# An antibody Fv against a bacterial ArsR-family regulator

The target was an ArsR-family regulatory protein from Pseudomonadota: MKLANIIDFQKALGDETRIRILMVIYQHQLCLCHLAHIFKLANSTLSKHLDILRRNGFIHKRKQGRFHYFYFNSAYQQQLNWLFDILADDEIIQSDQKLVKQLIAQELEHLPEIHAKENIL

The starting binder was an antibody Fv: VH: QVQLVQSGAEVKKPGASVKVSCKGSGYTFKLGFMHWVRQAPGQRLEWIGEIDPYEGEAKYNQKFKGRVTLTVDISASTAYMELSSLRSEDTAVYYCARDVPLAGKVRNYYIWGQGTLVTVSS VL: DVVMTQSPLSLPVTPGEPASISCRSSQSLVSDDGYNDLNWYLQKPGQSPQLLIYGASYRASGVPDRFSGSGSGTDFTLKISRVEAEDVGVYYCMQDDSTPLTFGQGTKVEIK

Backbone model:
Amino acid sequence: MKLANIIDFQKALGDETRIRILMVIYQHQLCLCHLAHIFKLANSTLSKHLDILRRNGFIHKRKQGRFHYFYFNSAYQQQLNWLFDILADDEIIQSDQKLVKQLIAQELEHLPEIHAKENIL
Amino acid sequence: QVQLVQSGAEVKKPGASVKVSCKGSGYTFKLGFMHWVRQAPGQRLEWIGEIDPYEGEAKYNQKFKGRVTLTVDISASTAYMELSSLRSEDTAVYYCARDVPLAGKVRNYYIWGQGTLVTVSS
Amino acid sequence: DVVMTQSPLSLPVTPGEPASISCRSSQSLVSDDGYNDLNWYLQKPGQSPQLLIYGASYRASGVPDRFSGSGSGTDFTLKISRVEAEDVGVYYCMQDDSTPLTFGQGTKVEIK
């Protein structure tokens, strides 16, 4: 990693919202819709933050159907373990993680009933 | 349990408008797209448009743009499709369908309403 | 618009025998990471469409394992290894790669 790249890397992490986004994407693949719901930000504002993280290699984007999903770049795991460890007990980060887990649990809890009603096979 | 319940059948004259409702329950209404699809007798399914309940942004099949309006009422967890300037060829069953974004190893899943028959006859 | 073409459009089958339905798209449906934005539905008489297969090859929850999907890019196939009486209806492929979402013509499967 060259000096200019490490400066951009540091600048990308120099924002509260971007760190919070990175911390939830670190553990979960999430769409823009999930992130909008969690952070209560406009899609354009979120897209700007996500683009900064993506251009600097922290996250990848993939399209599946009508949704755009973001996931952590595992090549950066060792470079970011210190950050993840420092923030493990932070109250804001823990609150964000709780919201994500609740959202996932709500969707998964209803999947079998939905499929049983919608699939007659 | 996730359900989409649509309003009842309607009979309309040419030139009128129709507004079909689709009430969602058992899920976070703001999460995911609501799609509208129709099927005329003996014809294939035809996509009308989609609406993102989070910001109310809609996209339309250009075939219907100018005659169709998609809206949501978040407090009622209800989506609406309004089709104006009705013609006899608009006679069809109209469906709403929810496009569910699943976290983790993502798989799209569509949940369909029961359909609403709209008949356009003079 | 992405054109979806199904073949055959009518498929009389004998119970217990295999069935195969082809779907071709006018452009590639491969999304990022190799996922194919191709779905299969069954519509039984008087009912709303029901999802069978998403992502070309993943069975929806509750769908019997006699249903399988395959293919990538522009050519896709739905197979039923042993057709049962409850499998009759109209089968549609659908692409959700781009708007407008588009469906195939349908394949009517019936017992002969």

The site centered on target residues Arg62 to Phe67, where Arg62, Lys63 and Arg66 met acidic antibody side chains and Phe67 lay against the heavy chain. CDR-H3 also reached the target's helices at His34, Ile104 and Glu107, while CDR-H2 touched target Ala36, Leu41 and Asn43.

All structures and effects on binding were computed, and none was tested experimentally. Numbering is sequential along each chain and follows no antibody scheme. Each trial was compared with the parent, the best design up to that point, and only improvements were carried forward.

## 1. Heavy-chain Asp99 to Ser

For heavy-chain Asp99 to Ser, the prediction was weaker binding. Both side chains at this CDR-H3 position lay against target Phe67, and the variant even added contacts elsewhere, so the contacts did not explain the decline.

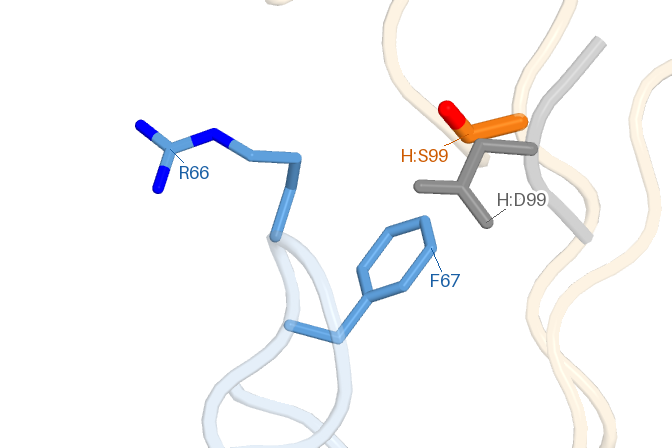
Heavy-chain Asp99 to Ser beside target Arg66 and Phe67, with the old side chain gray, the new one orange and target residues blue. Dashes in these pictures mark polar contacts in a single prediction; the text goes by what most predictions agree on, which may be fewer bonds.

## 2. Light-chain Asp33 to Gly

Next came light-chain Asp33 to Gly, which left predicted binding about the same. The CDR-L1 aspartate had formed a salt bridge with target Arg62, which glycine scarcely reached. That ion pair apparently contributed little, as can happen when water competes for the charges.

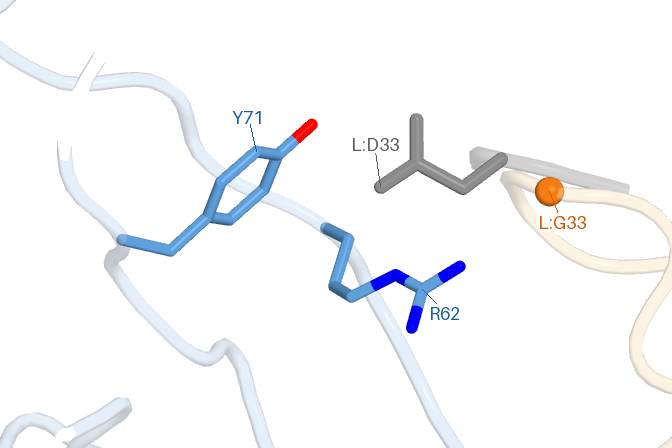
Light-chain Asp33 to Gly, with target Arg62 and Tyr71.

## 3. Heavy-chain Ala103 to Ile

Carrying heavy-chain Ala103 to Ile, the binder improved in predicted binding and became the new parent. The CDR-H3 alanine had rested against target Ile104. Isoleucine kept that contact and reached target Leu30, His34, Leu103 and Glu107, while its backbone hydrogen-bonded to Glu107. Elsewhere, heavy-chain Thr28 gained a hydrogen bond to target Gln106. The larger side chain probably filled a mostly hydrophobic hollow that a methyl group had left open.

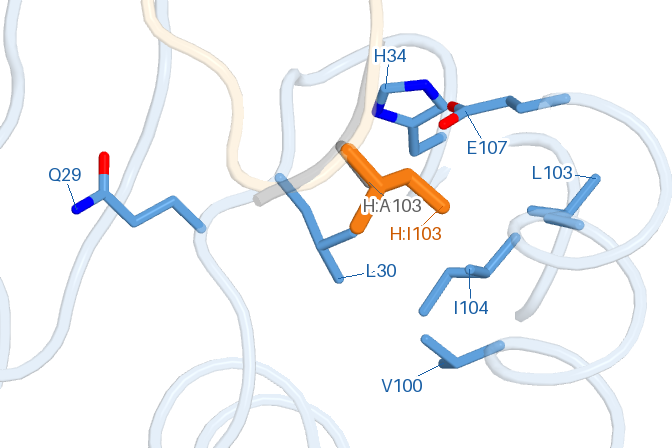
Heavy-chain Ala103 to Ile among target Leu30, His34, Leu103, Ile104 and Glu107.

## 4. Heavy-chain Arg107 to His; light-chain Ser31 to Gln and Asp96 to Phe

Heavy-chain Arg107 to His, with light-chain Ser31 to Gln and Asp96 to Phe, was expected to weaken binding greatly. In the parent, the arginine had paired with target Glu118, the serine had hydrogen-bonded to the backbone of target Lys63, and the aspartate had grazed target Gly65 and Arg66. The variant could not be placed reliably on the target, and no single mutation could be blamed.

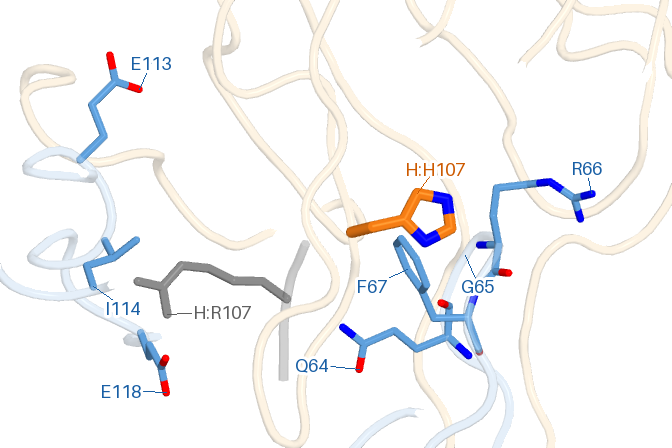
Heavy-chain Arg107 to His, with the variant laid onto the parent's pose, near target Gln64, Phe67, Ile114 and Glu118.

## 5. Heavy-chain Tyr54 to Ser, Lys59 to Gln and Asp99 to Tyr

For heavy-chain Tyr54 to Ser, Lys59 to Gln and Asp99 to Tyr, the computed verdict was far worse. No dependable binding arrangement emerged. Glutamine removed a positive charge near target Arg66, in principle a relief. However, serine gave up the ring that had covered target Ala36, Leu41 and Asn43, and the new tyrosine may have crowded target Phe67. These effects could not be separated.

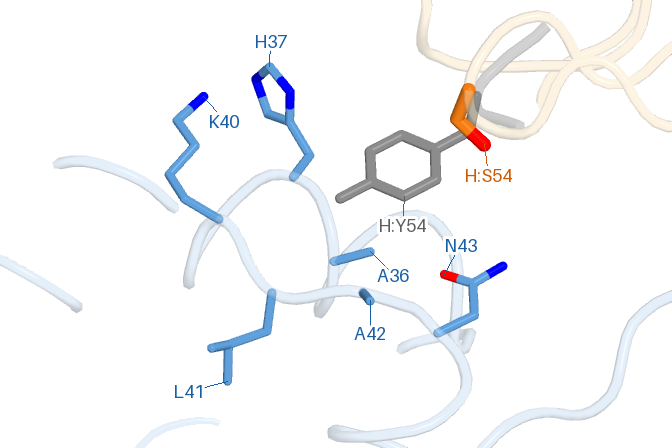
Heavy-chain Tyr54 to Ser, with target Ala36, Leu41 and Asn43.

## 6. Heavy-chain Val106 to Gly

This trial concerned heavy-chain Val106 to Gly, which made little difference to modeled binding. The backbone hydrogen bond from this CDR-H3 position moved from target Gln64 to Arg62, and the backbone of heavy-chain Arg107 gained one to target Tyr69. The loop seemed to work through its main chain here.

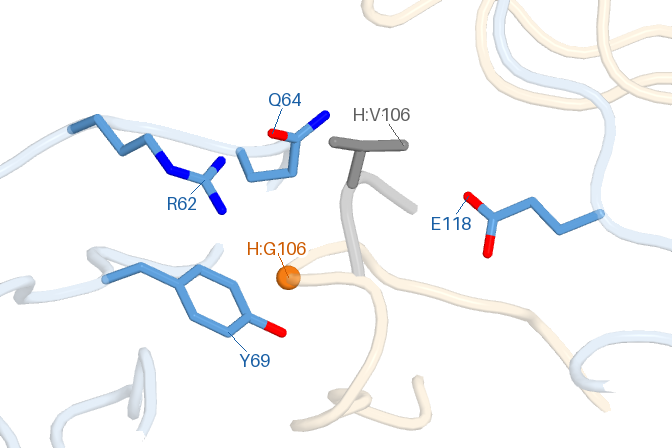
Heavy-chain Val106 to Gly near target Arg62, Gln64 and Tyr69.

## 7. Heavy-chain Pro101 to Ala

With heavy-chain Pro101 to Ala, the binder fell below the parent in predicted binding. The CDR-H3 proline had nestled against target Cys31, Cys33, His34 and Phe67. Alanine preserved the backbone hydrogen bond to His34 but packed only against Phe67. The ring probably supplied both a close fit and a restraint on loop shape.

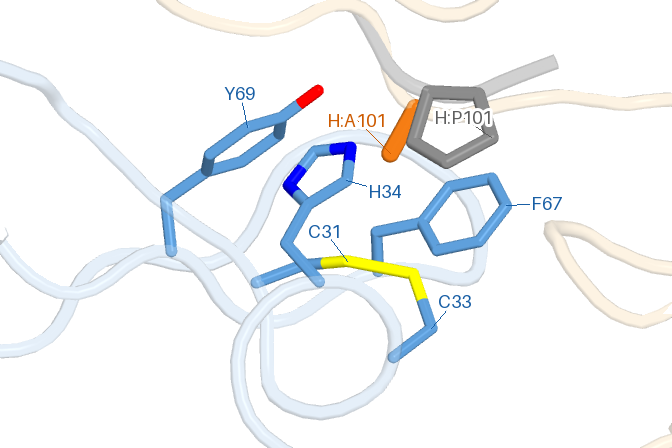
Heavy-chain Pro101 to Ala among target Cys31, Cys33, His34 and Phe67.

## 8. Heavy-chain Leu31 to Ile and Lys105 to Leu; light-chain Ser61 to Ala

Heavy-chain Leu31 to Ile and Lys105 to Leu, with light-chain Ser61 to Ala, gave reason to expect stronger binding, and this variant became the parent. In CDR-H1, isoleucine kept target His34 and His37 and exchanged Cys33 for Leu103. In CDR-H3, leucine lost the lysine's backbone hydrogen bond to target Arg62 but settled against target Ile114, His115 and Glu118. In CDR-L2, alanine kept target Glu113 and added Ile114.

Broader nonpolar contact with the target's helices was a plausible cause, although no mutation was tested alone.

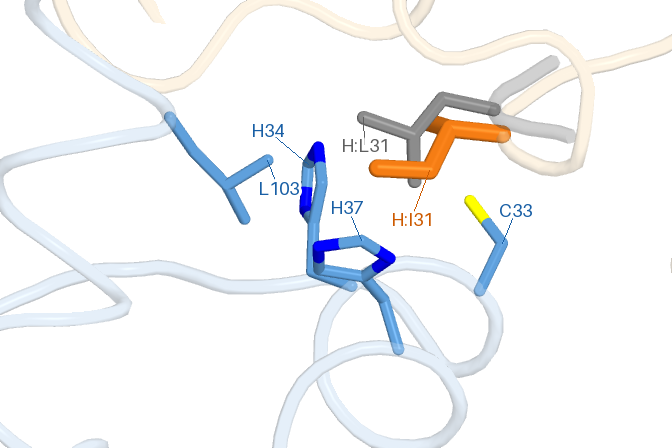
Heavy-chain Leu31 to Ile, with target Cys33, His34, His37 and Leu103.

## 9. Heavy-chain Val106 to Gly in the new parent

For heavy-chain Val106 to Gly in this background, the prediction was no appreciable change. Valine now lay against target Gln29 and Tyr69. Glycine surrendered that packing and again moved the backbone hydrogen bond from target Gln64 to Arg62, suggesting that the side chain was dispensable even when it touched the target.

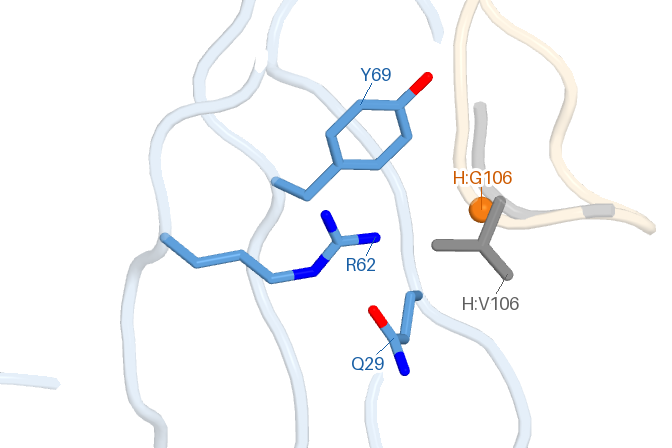
Heavy-chain Val106 to Gly near target Gln29, Arg62 and Tyr69.

## 10. Heavy-chain Asp99 to Ser and Asn108 to Ser; light-chain Asp33 to Gly

Heavy-chain Asp99 to Ser and Asn108 to Ser came together with light-chain Asp33 to Gly. The combination hurt predicted binding. Both serines still touched target Phe67, but the salt bridge to target Arg62 disappeared, as did those from light-chain Asp37 and Asp97 to target Lys63. The earlier single mutations made heavy-chain Ser99 a likelier cause than the glycine, while the role of heavy-chain Ser108 was unresolved.

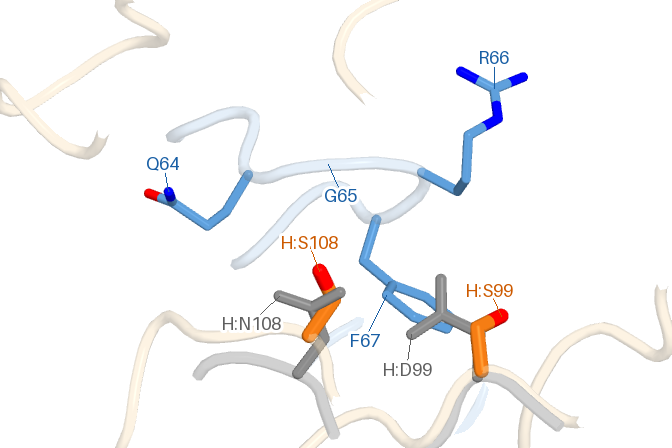
Heavy-chain Asn108 to Ser and Asp99 to Ser beside target Gln64 through Phe67.

## 11. Heavy-chain Arg107 to Leu and Asn108 to Lys; light-chain Asp37 to Ser

Carrying heavy-chain Arg107 to Leu and Asn108 to Lys with light-chain Asp37 to Ser, the binder was impaired in modeled binding. Leucine leaned on target Ile114, but lysine lost the asparagine's packing against target Phe67. Serine retained a hydrogen bond to the backbone of target Gly65 while forfeiting the salt bridge to Lys63. Adding a base and removing an acid probably suited this positively charged stretch poorly.

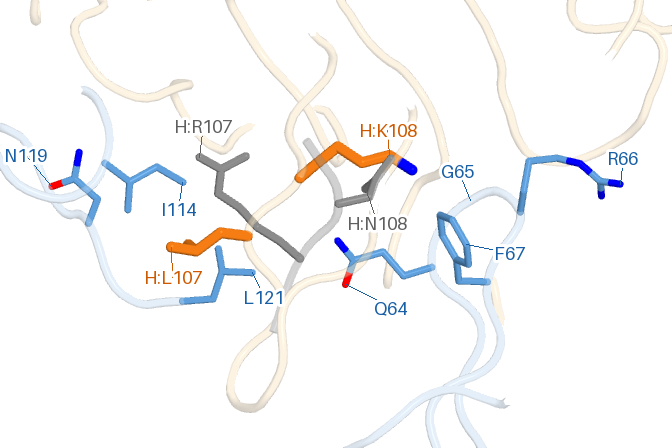
Heavy-chain Arg107 to Leu and Asn108 to Lys, with target Gln64, Gly65, Phe67 and Ile114.

## 12. Light-chain Thr99 to Trp

Light-chain Thr99 to Trp was expected to make binding weaker. Both residues at this CDR-L3 position touched target Arg66, but with tryptophan present the arginine lost its salt bridge to heavy-chain Glu50. The bulky indole may have displaced it. Arg66 gained a hydrogen bond with the backbone of light-chain Asp97 and escaped the like charge of heavy-chain Lys59, apparently without enough benefit to compensate.

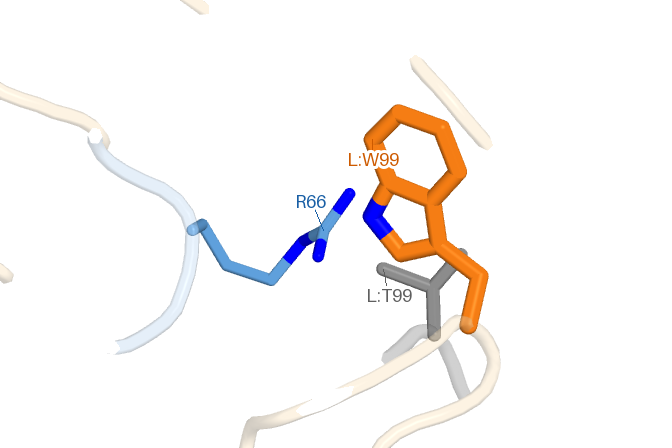
Light-chain Thr99 to Trp beside target Arg66.

## 13. Heavy-chain Arg107 to Leu

For heavy-chain Arg107 to Leu alone, computed binding was about level with the parent. The arginine had only brushed target Gln64, Tyr69 and Ile114. Leucine packed against Ile114, while heavy-chain Val106 lost its packing with target Tyr69. By inference, the decline in trial 11 involved one or both of the accompanying mutations.

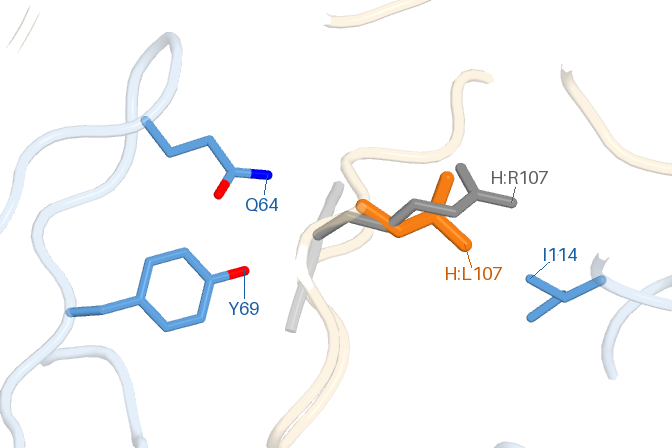
Heavy-chain Arg107 to Leu, with target Gln64, Tyr69 and Ile114.

## 14. Heavy-chain Asp99 to Gly and Val100 to Trp; light-chain Asp37 to Tyr

This trial joined heavy-chain Asp99 to Gly and Val100 to Trp with light-chain Asp37 to Tyr. Predicted binding suffered severely. The heavy-chain aspartate had lain against target Phe67, which the valine just skimmed, and the light-chain aspartate had held target Lys63 and Gly65. Lost negative charge and added aromatic bulk were both possible causes, but the modeled complex was too uncertain to distinguish them.

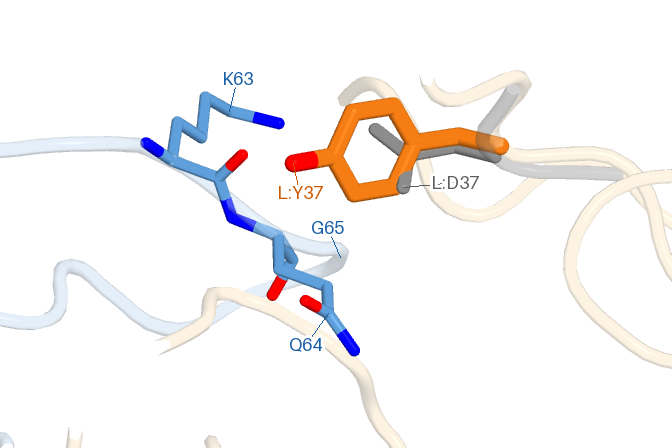
Light-chain Asp37 to Tyr, with the variant laid onto the parent's pose, beside target Lys63, Gln64 and Gly65.

## 15. Heavy-chain Tyr54 to Lys

Bearing heavy-chain Tyr54 to Lys, the antibody was predicted to bind less well than the parent. The CDR-H2 tyrosine had covered target Ala36, Leu41 and Asn43 and hydrogen-bonded to the backbones of Ala36 and Leu41. Lysine kept only the packing with Ala36 and the bond to Leu41. A flexible chain seemed a poor substitute for a flat ring with a fixed hydroxyl.

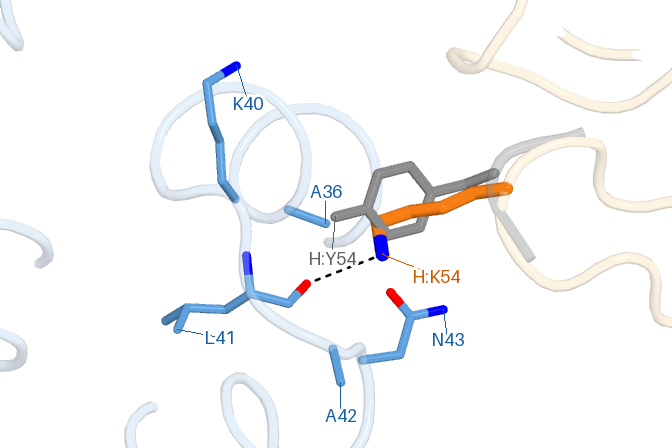
Heavy-chain Tyr54 to Lys near target Ala36, Lys40, Leu41 and Asn43.

## 16. Heavy-chain Gly26 to Gln, Glu55 to His and Asn108 to Val

Heavy-chain Gly26 to Gln, Glu55 to His and Asn108 to Val gave reason to expect weaker binding. Glutamine lost the glycine's backbone hydrogen bond to target His110. Histidine still engaged target Asn43, though no longer its backbone, and valine stayed against target Phe67. Hydrogen bonds from heavy-chain Gln1, Thr28 and Tyr54 also disappeared. This scattered loss of polar contacts may have explained the result, but could not be traced to one mutation.

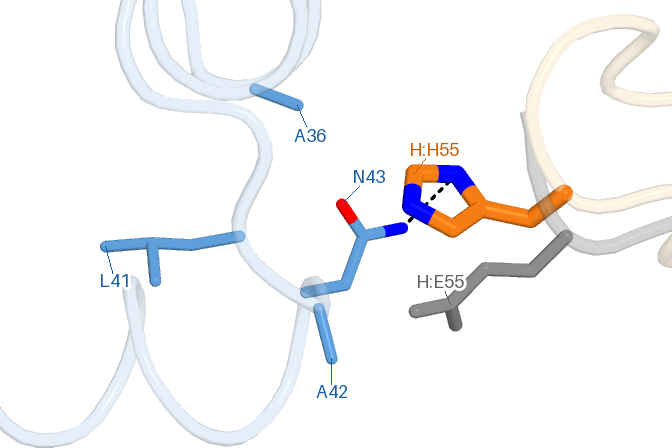
Heavy-chain Glu55 to His, with target Ala36, Leu41, Ala42 and Asn43.

## The resulting design and the target's preferences

The best design was that of trial 8: VH: QVQLVQSGAEVKKPGASVKVSCKGSGYTFKIGFMHWVRQAPGQRLEWIGEIDPYEGEAKYNQKFKGRVTLTVDISASTAYMELSSLRSEDTAVYYCARDVPLIGLVRNYYIWGQGTLVTVSS VL: DVVMTQSPLSLPVTPGEPASISCRSSQSLVSDDGYNDLNWYLQKPGQSPQLLIYGASYRAAGVPDRFSGSGSGTDFTLKISRVEAEDVGVYYCMQDDSTPLTFGQGTKVEIK

It carried heavy-chain Leu31 to Ile, Ala103 to Ile and Lys105 to Leu, with light-chain Ser61 to Ala. Its interface was modeled with confidence, and its predicted binding was far better than that of the starting Fv.

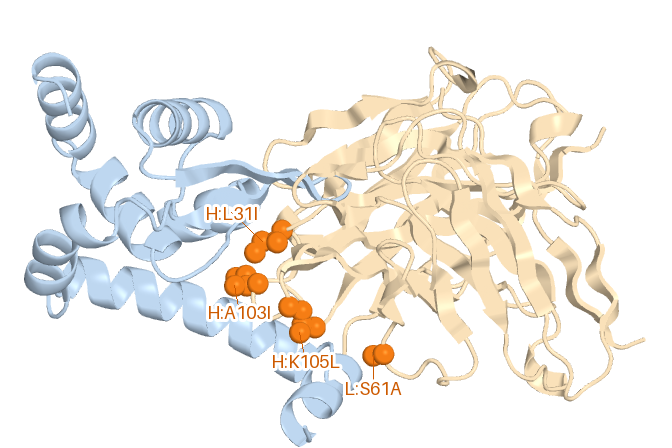
The final complex, with the target pale blue, the binder pale orange and side chains that differ from the start as orange spheres.

The predictions favored nonpolar side chains against the target's helices. The clearest case was heavy-chain Ile103, while heavy-chain Ile31 and Leu105 and light-chain Ala61 were supported as a group. They also favored keeping the rings of heavy-chain Pro101 and Tyr54, and the aspartate at heavy-chain position 99. Less direct evidence supported acids at heavy-chain position 50 and light-chain position 37, opposite target Arg66 and Lys63.

Heavy-chain Val106 and Arg107 and light-chain Asp33 each tolerated the single replacement tried. The predictions argued against tryptophan at light-chain position 99, and against combinations that crowded the target's Arg62 to Phe67 stretch with aromatic groups or made the surface facing it more positive.